# Editing a minibinder against a flavin reductase family protein

The target was a flavin reductase family protein from Micrococcales. Its site combined a helix near the N-terminus, a largely hydrophobic patch of strands and several charged loops. The starting 74-residue minibinder covered it with a helix, a long loop and a small sheet. None of these binders was made or assayed, so all structures and binding effects are predictions.

Target sequence: MTRTTVDETAAIKAAFARFPSGVAAFSAMVDFTPEALVASSFTVGVSLEPPLVMFAVQNSSTTWPRLRQAARLGVSVLAEGQEAACLQLSSKTRDRFDGVAHSVTDSGAVLIDGAVLGFECEVVSEIPAGDHAIVVLEVKSTTVNHDSEPLIYHRASFRQLAA

Starting binder: ELTPEEQEILARAREIAEEARERAEDLLDGDFADSPPFLQVDFTIADPTPDGIVEYEFAYDLETDELSLYKRTV

Here is the predicted structure of the unmutated complex.
């Protein structure tokens, strides 16, 4: 049964759904097993010196406590055509890496093959933000796929940039 | 206390929400870092009347299946 109300929370949720975003995977080897978390809040340009990026993670995440233990974290900004990889990497019920091509760096960071952007990062801080934490990451290396366009997320749908 | 017109608009909104849920079925298995904002949908129903267009704006939470009318513009 769906509840119908008029409230301030509903207006905020509707506004948030209208914000266009990329989709990024956050991955590392933890105890010899790749782990992944997917977010739409990833953003660059938090700082240039040092080079900082960030994303938000729910306080209730059961994956983040494992990922945060890694020495380095791989960030993969997913490309157009990687919708299935996004869904696989976020699955509650399946092996998140089954059928998902990826690479492991010398430091144990995991990068998703075919992504538009790859970053190898270190966690530098976690800042409480209501029911989330803002995770600030320092970029240690970058990879750019010049032939790919980003996967866009908007209003609970995967979208593509127009030409 | 909904008017008959408002009841009809709500019925249309529920149908739209159900269609959105079907299209997003694969997302419901998702464990996202920044959910529930990740699993939110909004839409508008425009209702032409003799005095102009009335717009009804809805928010739908895919995770909880909650449908909310949050704005009515005359």
């Amino acid at each position: 049964m769906t509840r119908t109300t008029v409230d301030e929370t509903a207006a905020i949720k509707a506004a948030f759904a209208r914000f266009p975003s990329g989709v990024a995977a956050f991955s590392a080897m933890v105890d010899f097993t790749p782990e992944a978390l997917v977010a739409s809040s990833f953003t660059v340009g938090v700082s240039l010196e040092p080079p900082l990026v960030m994303f938000a993670v729910q306080n209730s995440s059961t994956t983040w406590p494992r990922l945060r233990q890694a020495a380095r974290l791989g960030v993969s900004v997913l490309a157009e055509g990687q919708e299935a990889a996004c869904l696989q990497l976020s699955s509650k019920t399946r092996d998140r890496f089954d059928g998902v091509a990826h690479s492991v760096t010398d430091s144990g960071a995991v990068l998703i093959d075919g992504a538009v952007l790859g970053f190898e990062c270190e966690v530098v801080s976690e800042i409480p933000a209501g029911d989330h934490a803002i995770v600030v990451l320092e970029v240690k290396s970058t990879t750019v796929n010049h032939d790919s366009e980003p996967l866009i997320y908007h209003r609970a749908s995967f979208r593509q940039l127009a030409a | 206390e909904l008017t008959p017109e408002e009841q009809e608009i709500l019925a249309r909104a529920r149908e739209i929400a159900e269609e959105a849920r079907e299209r997003a079925e694969d997302l419901l298995d998702g464990d996202f870092a920044d959910s529930p904002p990740f699993l939110q949908v909004d839409f508008t129903i425009a209702d032409p009347t003799p005095d102009g267009i009335v717009e009804y704006e809805f928010a739908y939470d895919l995770e909880t299946d909650e449908l909310s009318l949050y704005k009515r513009t005359v």

Each mutant was built on the current lead, the best design so far, which at first was the starting binder.

## Mutant 1: Phe32His, Glu66Tyr

Binder Phe32, in the long loop, lay against target Val38 and Ser90, while Glu66 in strand 3 had no steady partner. The pair of edits was predicted to impair binding severely. No reliable pose emerged, possibly because polar histidine replaced a hydrophobic ring, though neither edit was tried alone.

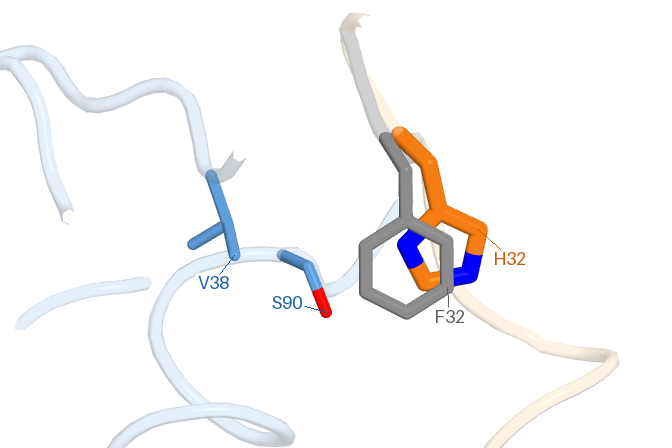
Phe32His beside target Val38 and Ser90, with the old side chain gray, the new one orange and target residues blue. In every panel, a dashed line is a polar contact in that particular model; the discussion ignores those that don't recur across predictions.

## Mutant 2: Asp42Val, Leu67Ile

Asp42, in binder strand 1, formed salt bridges with target Arg18 and Arg155; Leu67 in strand 3 made no lasting contact. This mutant was a poorer predicted binder. Its placement was uncertain, plausibly because valine could not pair with the arginines.

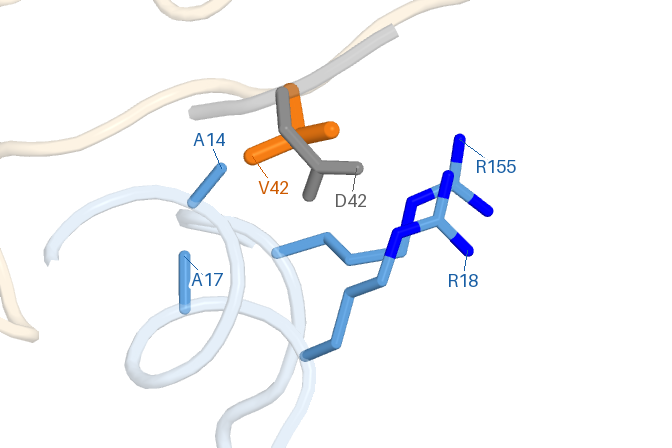
Asp42Val near target Ala14, Arg18 and Arg155.

## Mutant 3: Phe38Met, Lys71Glu

Binder loop residue Phe38 rested on target Ala39, Ser40 and Tyr153, whereas Lys71 in strand 3 had no regular partner. The edits were predicted to improve binding, and both were carried forward.

Met38 retained the Ser40 and Tyr153 contacts, Glu71 formed a salt bridge with target Arg3, and binder Arg72 gained backbone pairing with target Thr4. Reversing the charge may have drawn the two strands together, although methionine could also have contributed.

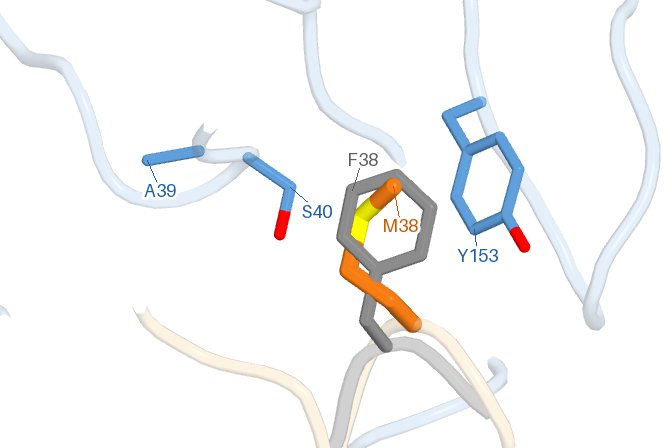
Phe38Met with target Ala39, Ser40 and Tyr153.

## Mutant 4: Asp34Asn, Pro36Tyr

In the binder loop, Asp34 hydrogen-bonded to target Ser40 and Ser41, while Pro36 touched nothing consistently. Together the edits were predicted to stabilize the complex, making this the current lead.

Asn34 kept the hydrogen bonds to Ser40, and Tyr36 reached target Phe16 and His132. Either the added aromatic packing or the removal of a partly buried charge could explain the gain.

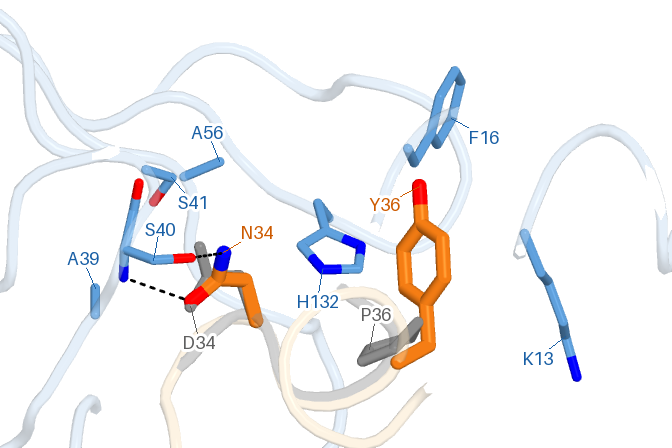
Asp34Asn and Pro36Tyr among target Phe16, Ser40, Ser41 and His132.

## Mutant 5: Ala33Arg, Ala59Glu

Binder loop residue Ala33 nestled among target Leu37, Ala39 and Val57, its backbone bonded to Val38 and Gln58. Ala59, in binder strand 2, touched target Ala10. The result was a far poorer predicted binder. It had no dependable pose, suggesting that a long, charged side chain suited one or both nonpolar spots badly.

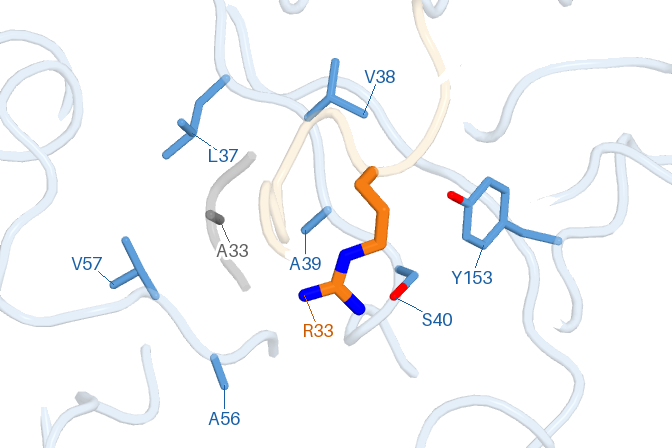
Ala33Arg laid onto the earlier pose, near target Leu37, Ala39 and Val57.

## Mutant 6: Ala33Trp, Asn34Ser

Binder Ala33 sat on the hydrophobic strand patch, and Asn34 hydrogen-bonded to target Ser40. Changing both was predicted to destabilize the complex greatly. Trp33 left the patch for target Ser61, and Ser34 bonded to target Val38 and His132 instead. The loop had apparently shifted to accommodate the bulky indole.

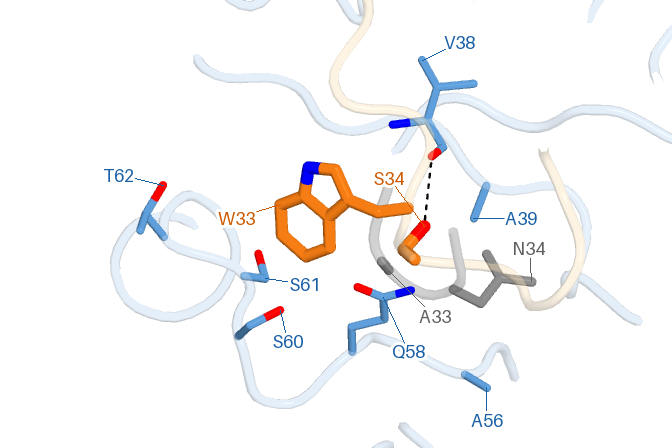
Ala33Trp and Asn34Ser near target Val38, Gln58 and Ser61, with the old binder laid onto the new pose.

## Mutant 7: Gln40Ile, Arg72Ile

Gln40, in binder strand 1, leaned on target Lys13 and Ala17; Arg72 in strand 3 paired with target Thr4 through its backbone. Predicted binding was essentially unchanged, so the current lead stayed. Both isoleucines preserved those contacts, which seemingly did not need the original polar groups.

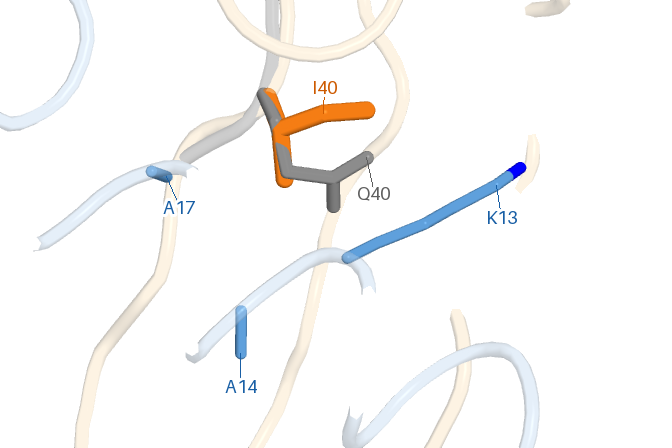
Gln40Ile against target Lys13, Ala14 and Ala17.

## Mutant 8: Ala33Leu, Ala59Ser

These binder alanines faced the target's strand patch and Ala10, respectively. Replacing them was predicted to impair binding sharply. Ser59 still met Ala10, but Leu33 only grazed target Val38 and lost the backbone hydrogen bonds. Hydrophobicity alone was probably not enough at position 33, where size and shape also seemed to matter.

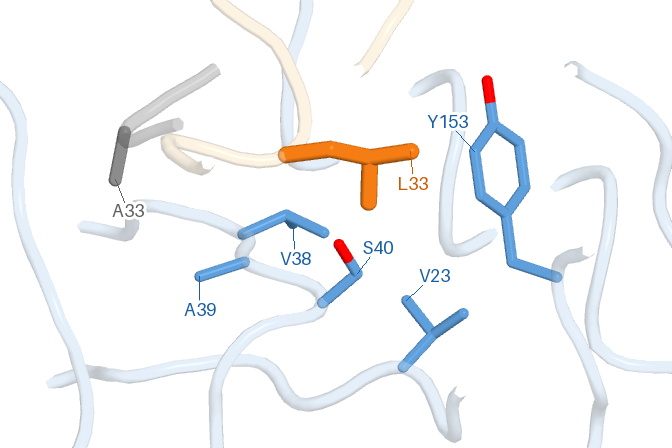
Ala33Leu near target Val38, Ala39 and Ser40, with the old binder laid onto the new pose.

## Mutant 9: Gln40Tyr, Arg72Glu

Binder Gln40 contacted Lys13 and Ala17 on the target helix, and Arg72 paired with target Thr4. This combination was a much poorer predicted binder.

Glu72 kept the backbone pairing, but Tyr40 took up target Phe16, which binder Tyr36 lost. Binder Tyr70 also lost its backbone bond to target Asp7. The rings at positions 36 and 40 may have competed, though the charge reversal could share the blame.

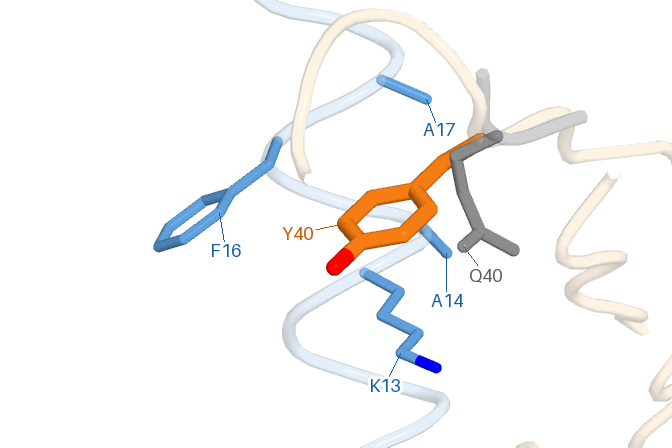
Gln40Tyr beside target Lys13, Phe16 and Ala17.

## Mutant 10: Asp31Tyr, Tyr70Ile

Binder loop residue Asp31 formed a salt bridge with target Arg96, while Tyr70 in strand 3 lay across target Asp7, Ala10, Ala11 and Ala14. The edits were predicted to destabilize the complex markedly. No trustworthy pose was found, perhaps because a charge pair and a broad aromatic contact were removed together.

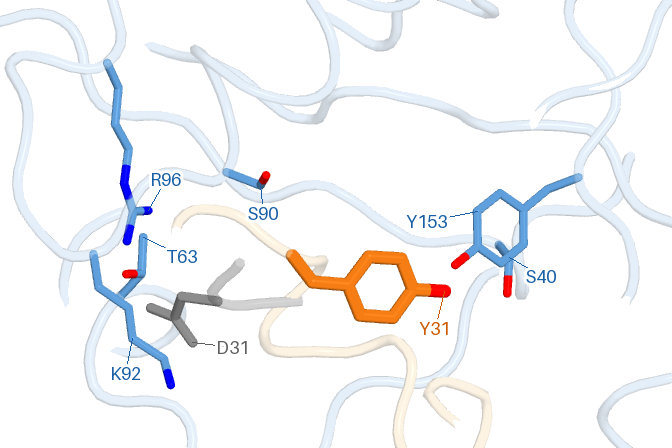
Asp31Tyr laid onto the earlier pose, near target Ser90, Lys92 and Arg96.

## Mutant 11: Ala59Glu, Leu62Arg

Binder Ala59 touched target Ala10, and loop residue Leu62 just brushed target Ala156. Introducing the two charges was predicted to impair binding heavily. The binder could not be placed with confidence. As in mutant 5, glutamate may have fitted poorly against the target helix, but neither mutant isolated it.

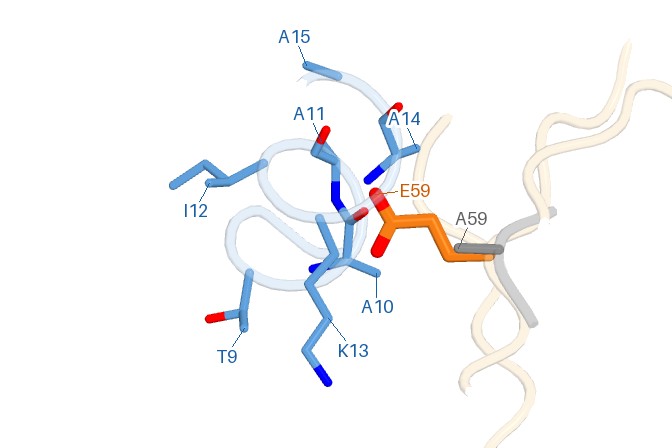
Ala59Glu laid onto the earlier pose, near target Ala10, Lys13 and Ala14.

## Mutant 12: Met38Tyr, Leu62Ile

Binder Met38 fitted against target Ala39, Ser40 and Tyr153, while Leu62 skimmed target Ala156. A far poorer predicted binder resulted.

Ile62 remained marginal, Tyr38 held only Tyr153, and binder Tyr36 lost target His132. Since phenylalanine had also reached Ala39 and Ser40, the difficulty may have been tyrosine's hydroxyl, or a rigid ring in the since-edited loop.

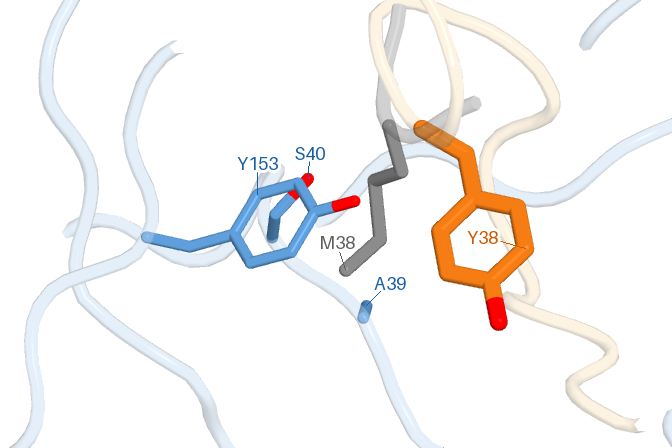
Met38Tyr with target Ala39, Ser40 and Tyr153.

## Mutant 13: Gly30Ala, Arg72Ile

Gly30, just after the binder helix, made only glancing contact with target Ser90 and Lys92; binder Arg72 paired with target Thr4. These edits were predicted to improve binding, and both entered the current lead.

Contacts at the two positions were unchanged and did not explain the gain, although binder Leu69 picked up target Val6. Alanine may have stiffened the loop, or β-branched isoleucine may have favored the strand. The neutral mutant 7 also carried Arg72Ile, which hinted at Ala30 without proving its role.

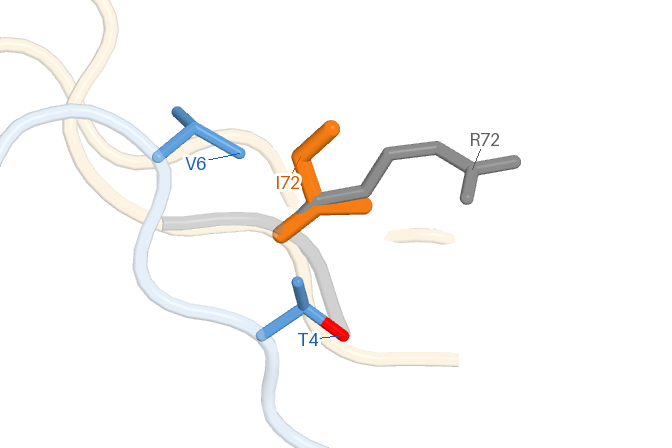
Arg72Ile alongside target Thr4 and Val6.

## Mutant 14: Ala30Leu, Ala33Ile

Binder Ala30 lightly touched target Ser90 and Lys92, and Ala33 occupied the strand patch. Enlarging both was predicted to destabilize the complex severely.

Leu30 reached target Leu87, and Ile33 kept alanine's contacts while adding target Phe55. However, binder Asp26 lost Leu87, and binder Phe32 lost its backbone bond to target Gln58. The extra bulk may have strained the surrounding loop despite the added packing.

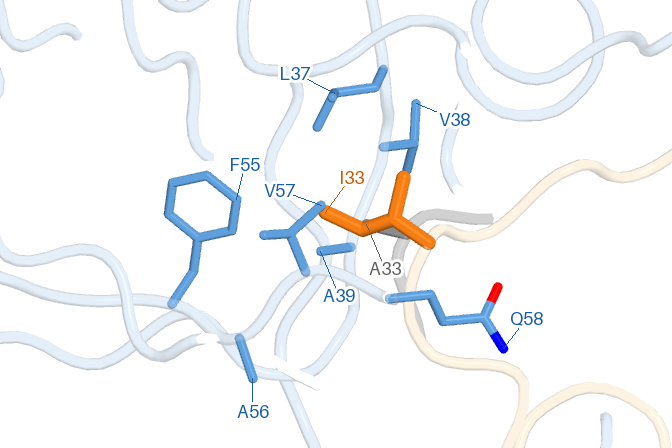
Ala33Ile among target Leu37, Ala39, Phe55 and Val57.

## Mutant 15: Ala33Arg, Asn34Val

Binder Ala33 paired with the backbones of target Val38 and Gln58, while Asn34 bonded to target Ser40. The mutant was a much poorer predicted binder. Arg33 kept only a backbone bond to Gln58, and Val34 moved to target Val57 and Gln58. As in mutant 6, the loop appeared to have slipped out of register.

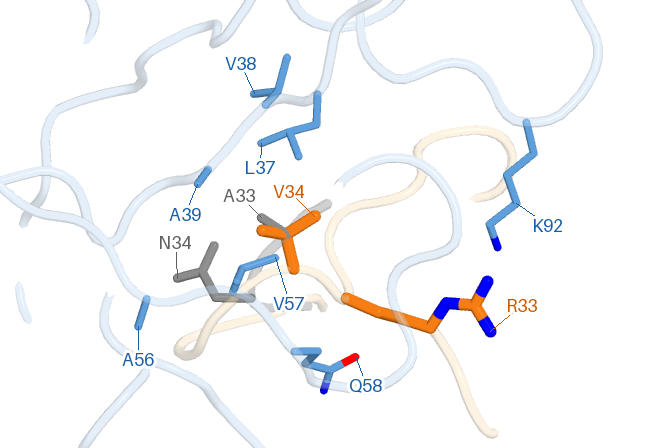
Ala33Arg and Asn34Val near target Val38, Val57 and Gln58.

## Mutant 16: Ala30Leu, Phe32Tyr

Binder Ala30 sat at the fringe of target Ser90 and Lys92, and Phe32 rested on target Val38 and Ser90. The pair was predicted to impair binding greatly.

Tyr32 kept phenylalanine's contacts and Leu30 met target Leu87 and Ser90, yet binder Ser35, Tyr36 and Met38 each lost an interaction. Leu30, shared with mutant 14, may have displaced the loop, though burying the new hydroxyl could also have been costly.

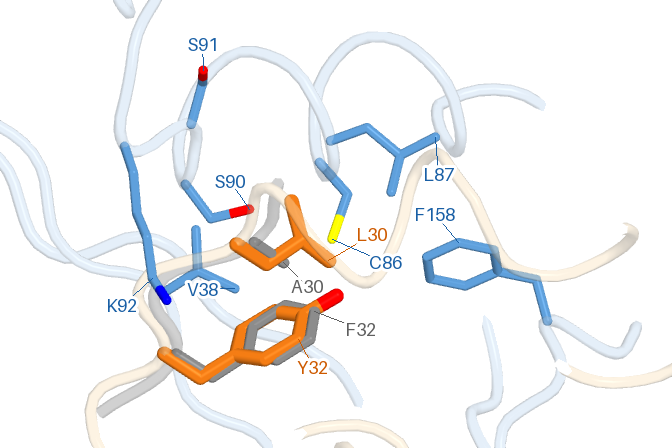
Ala30Leu and Phe32Tyr beside target Val38, Leu87 and Ser90.

## Mutant 17: Asp31Tyr, Tyr36Ala

Binder Asp31 paired with target Arg96, and Tyr36 lay against target Lys13, Phe16 and His132. These edits were predicted to destabilize the complex substantially. No convincing pose remained, probably reflecting the loss of the salt bridge, the aromatic packing or both.

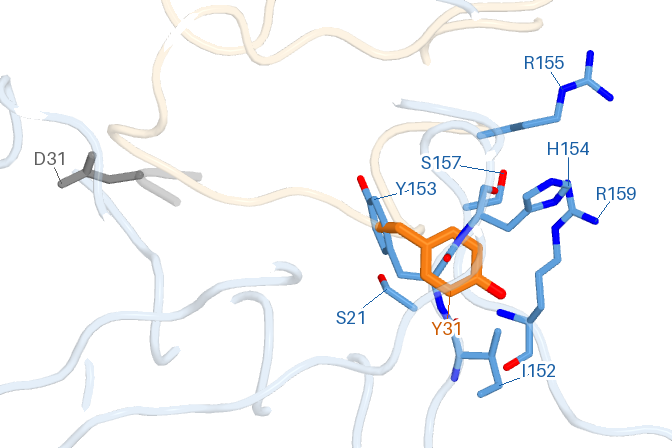
Asp31Tyr laid onto the earlier pose, with target Tyr153, His154 and Arg155.

## The final design

The overall best was mutant 13, a far better predicted binder than the start. It carried Gly30Ala, Asp34Asn, Pro36Tyr, Phe38Met, Lys71Glu and Arg72Ile.

Final binder: ELTPEEQEILARAREIAEEARERAEDLLDADFANSYPMLQVDFTIADPTPDGIVEYEFAYDLETDELSLYEITV

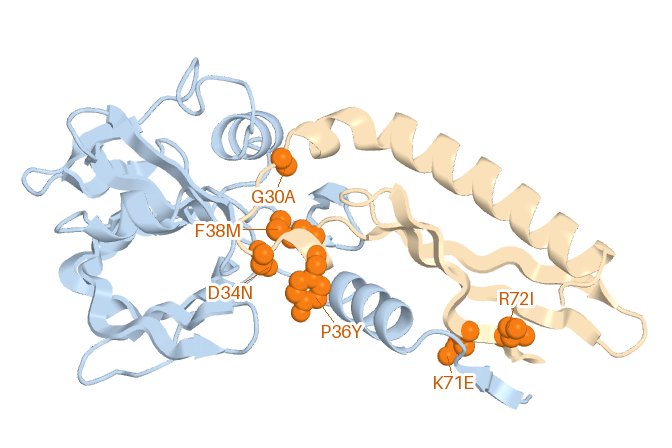
The final complex, with the target pale blue, the binder pale orange and side chains that differ from the start as orange spheres.

## What this target wants from a binder

The predictions favored a closely fitted binder loop: small alanines at 30 and 33, phenylalanine at 32, and a hydrogen-bonding asparagine at 34 facing target Ser40. An aromatic ring at binder position 36 suited target Phe16 and His132, and flexible methionine at 38 suited target Tyr153.

Around that loop, they favored acidic binder residues opposite the target's arginines: Asp29 with Arg94, Asp31 with Arg96, Asp42 with Arg18 and Arg155, and Glu71 with Arg3. Binder strand 3, including Ile72, paired with the target's N-terminal backbone, while its Tyr70 covered the alanine-rich helix face.

The predictions disfavored mutants that enlarged binder Ala33, removed Asp31 or Asp42, or placed leucine at 30, glutamate at 59, histidine at 32, or tyrosine at 32, 38 or 40. Because edits came in pairs, these preferences remained inferences, with a small side chain at 33 the best supported.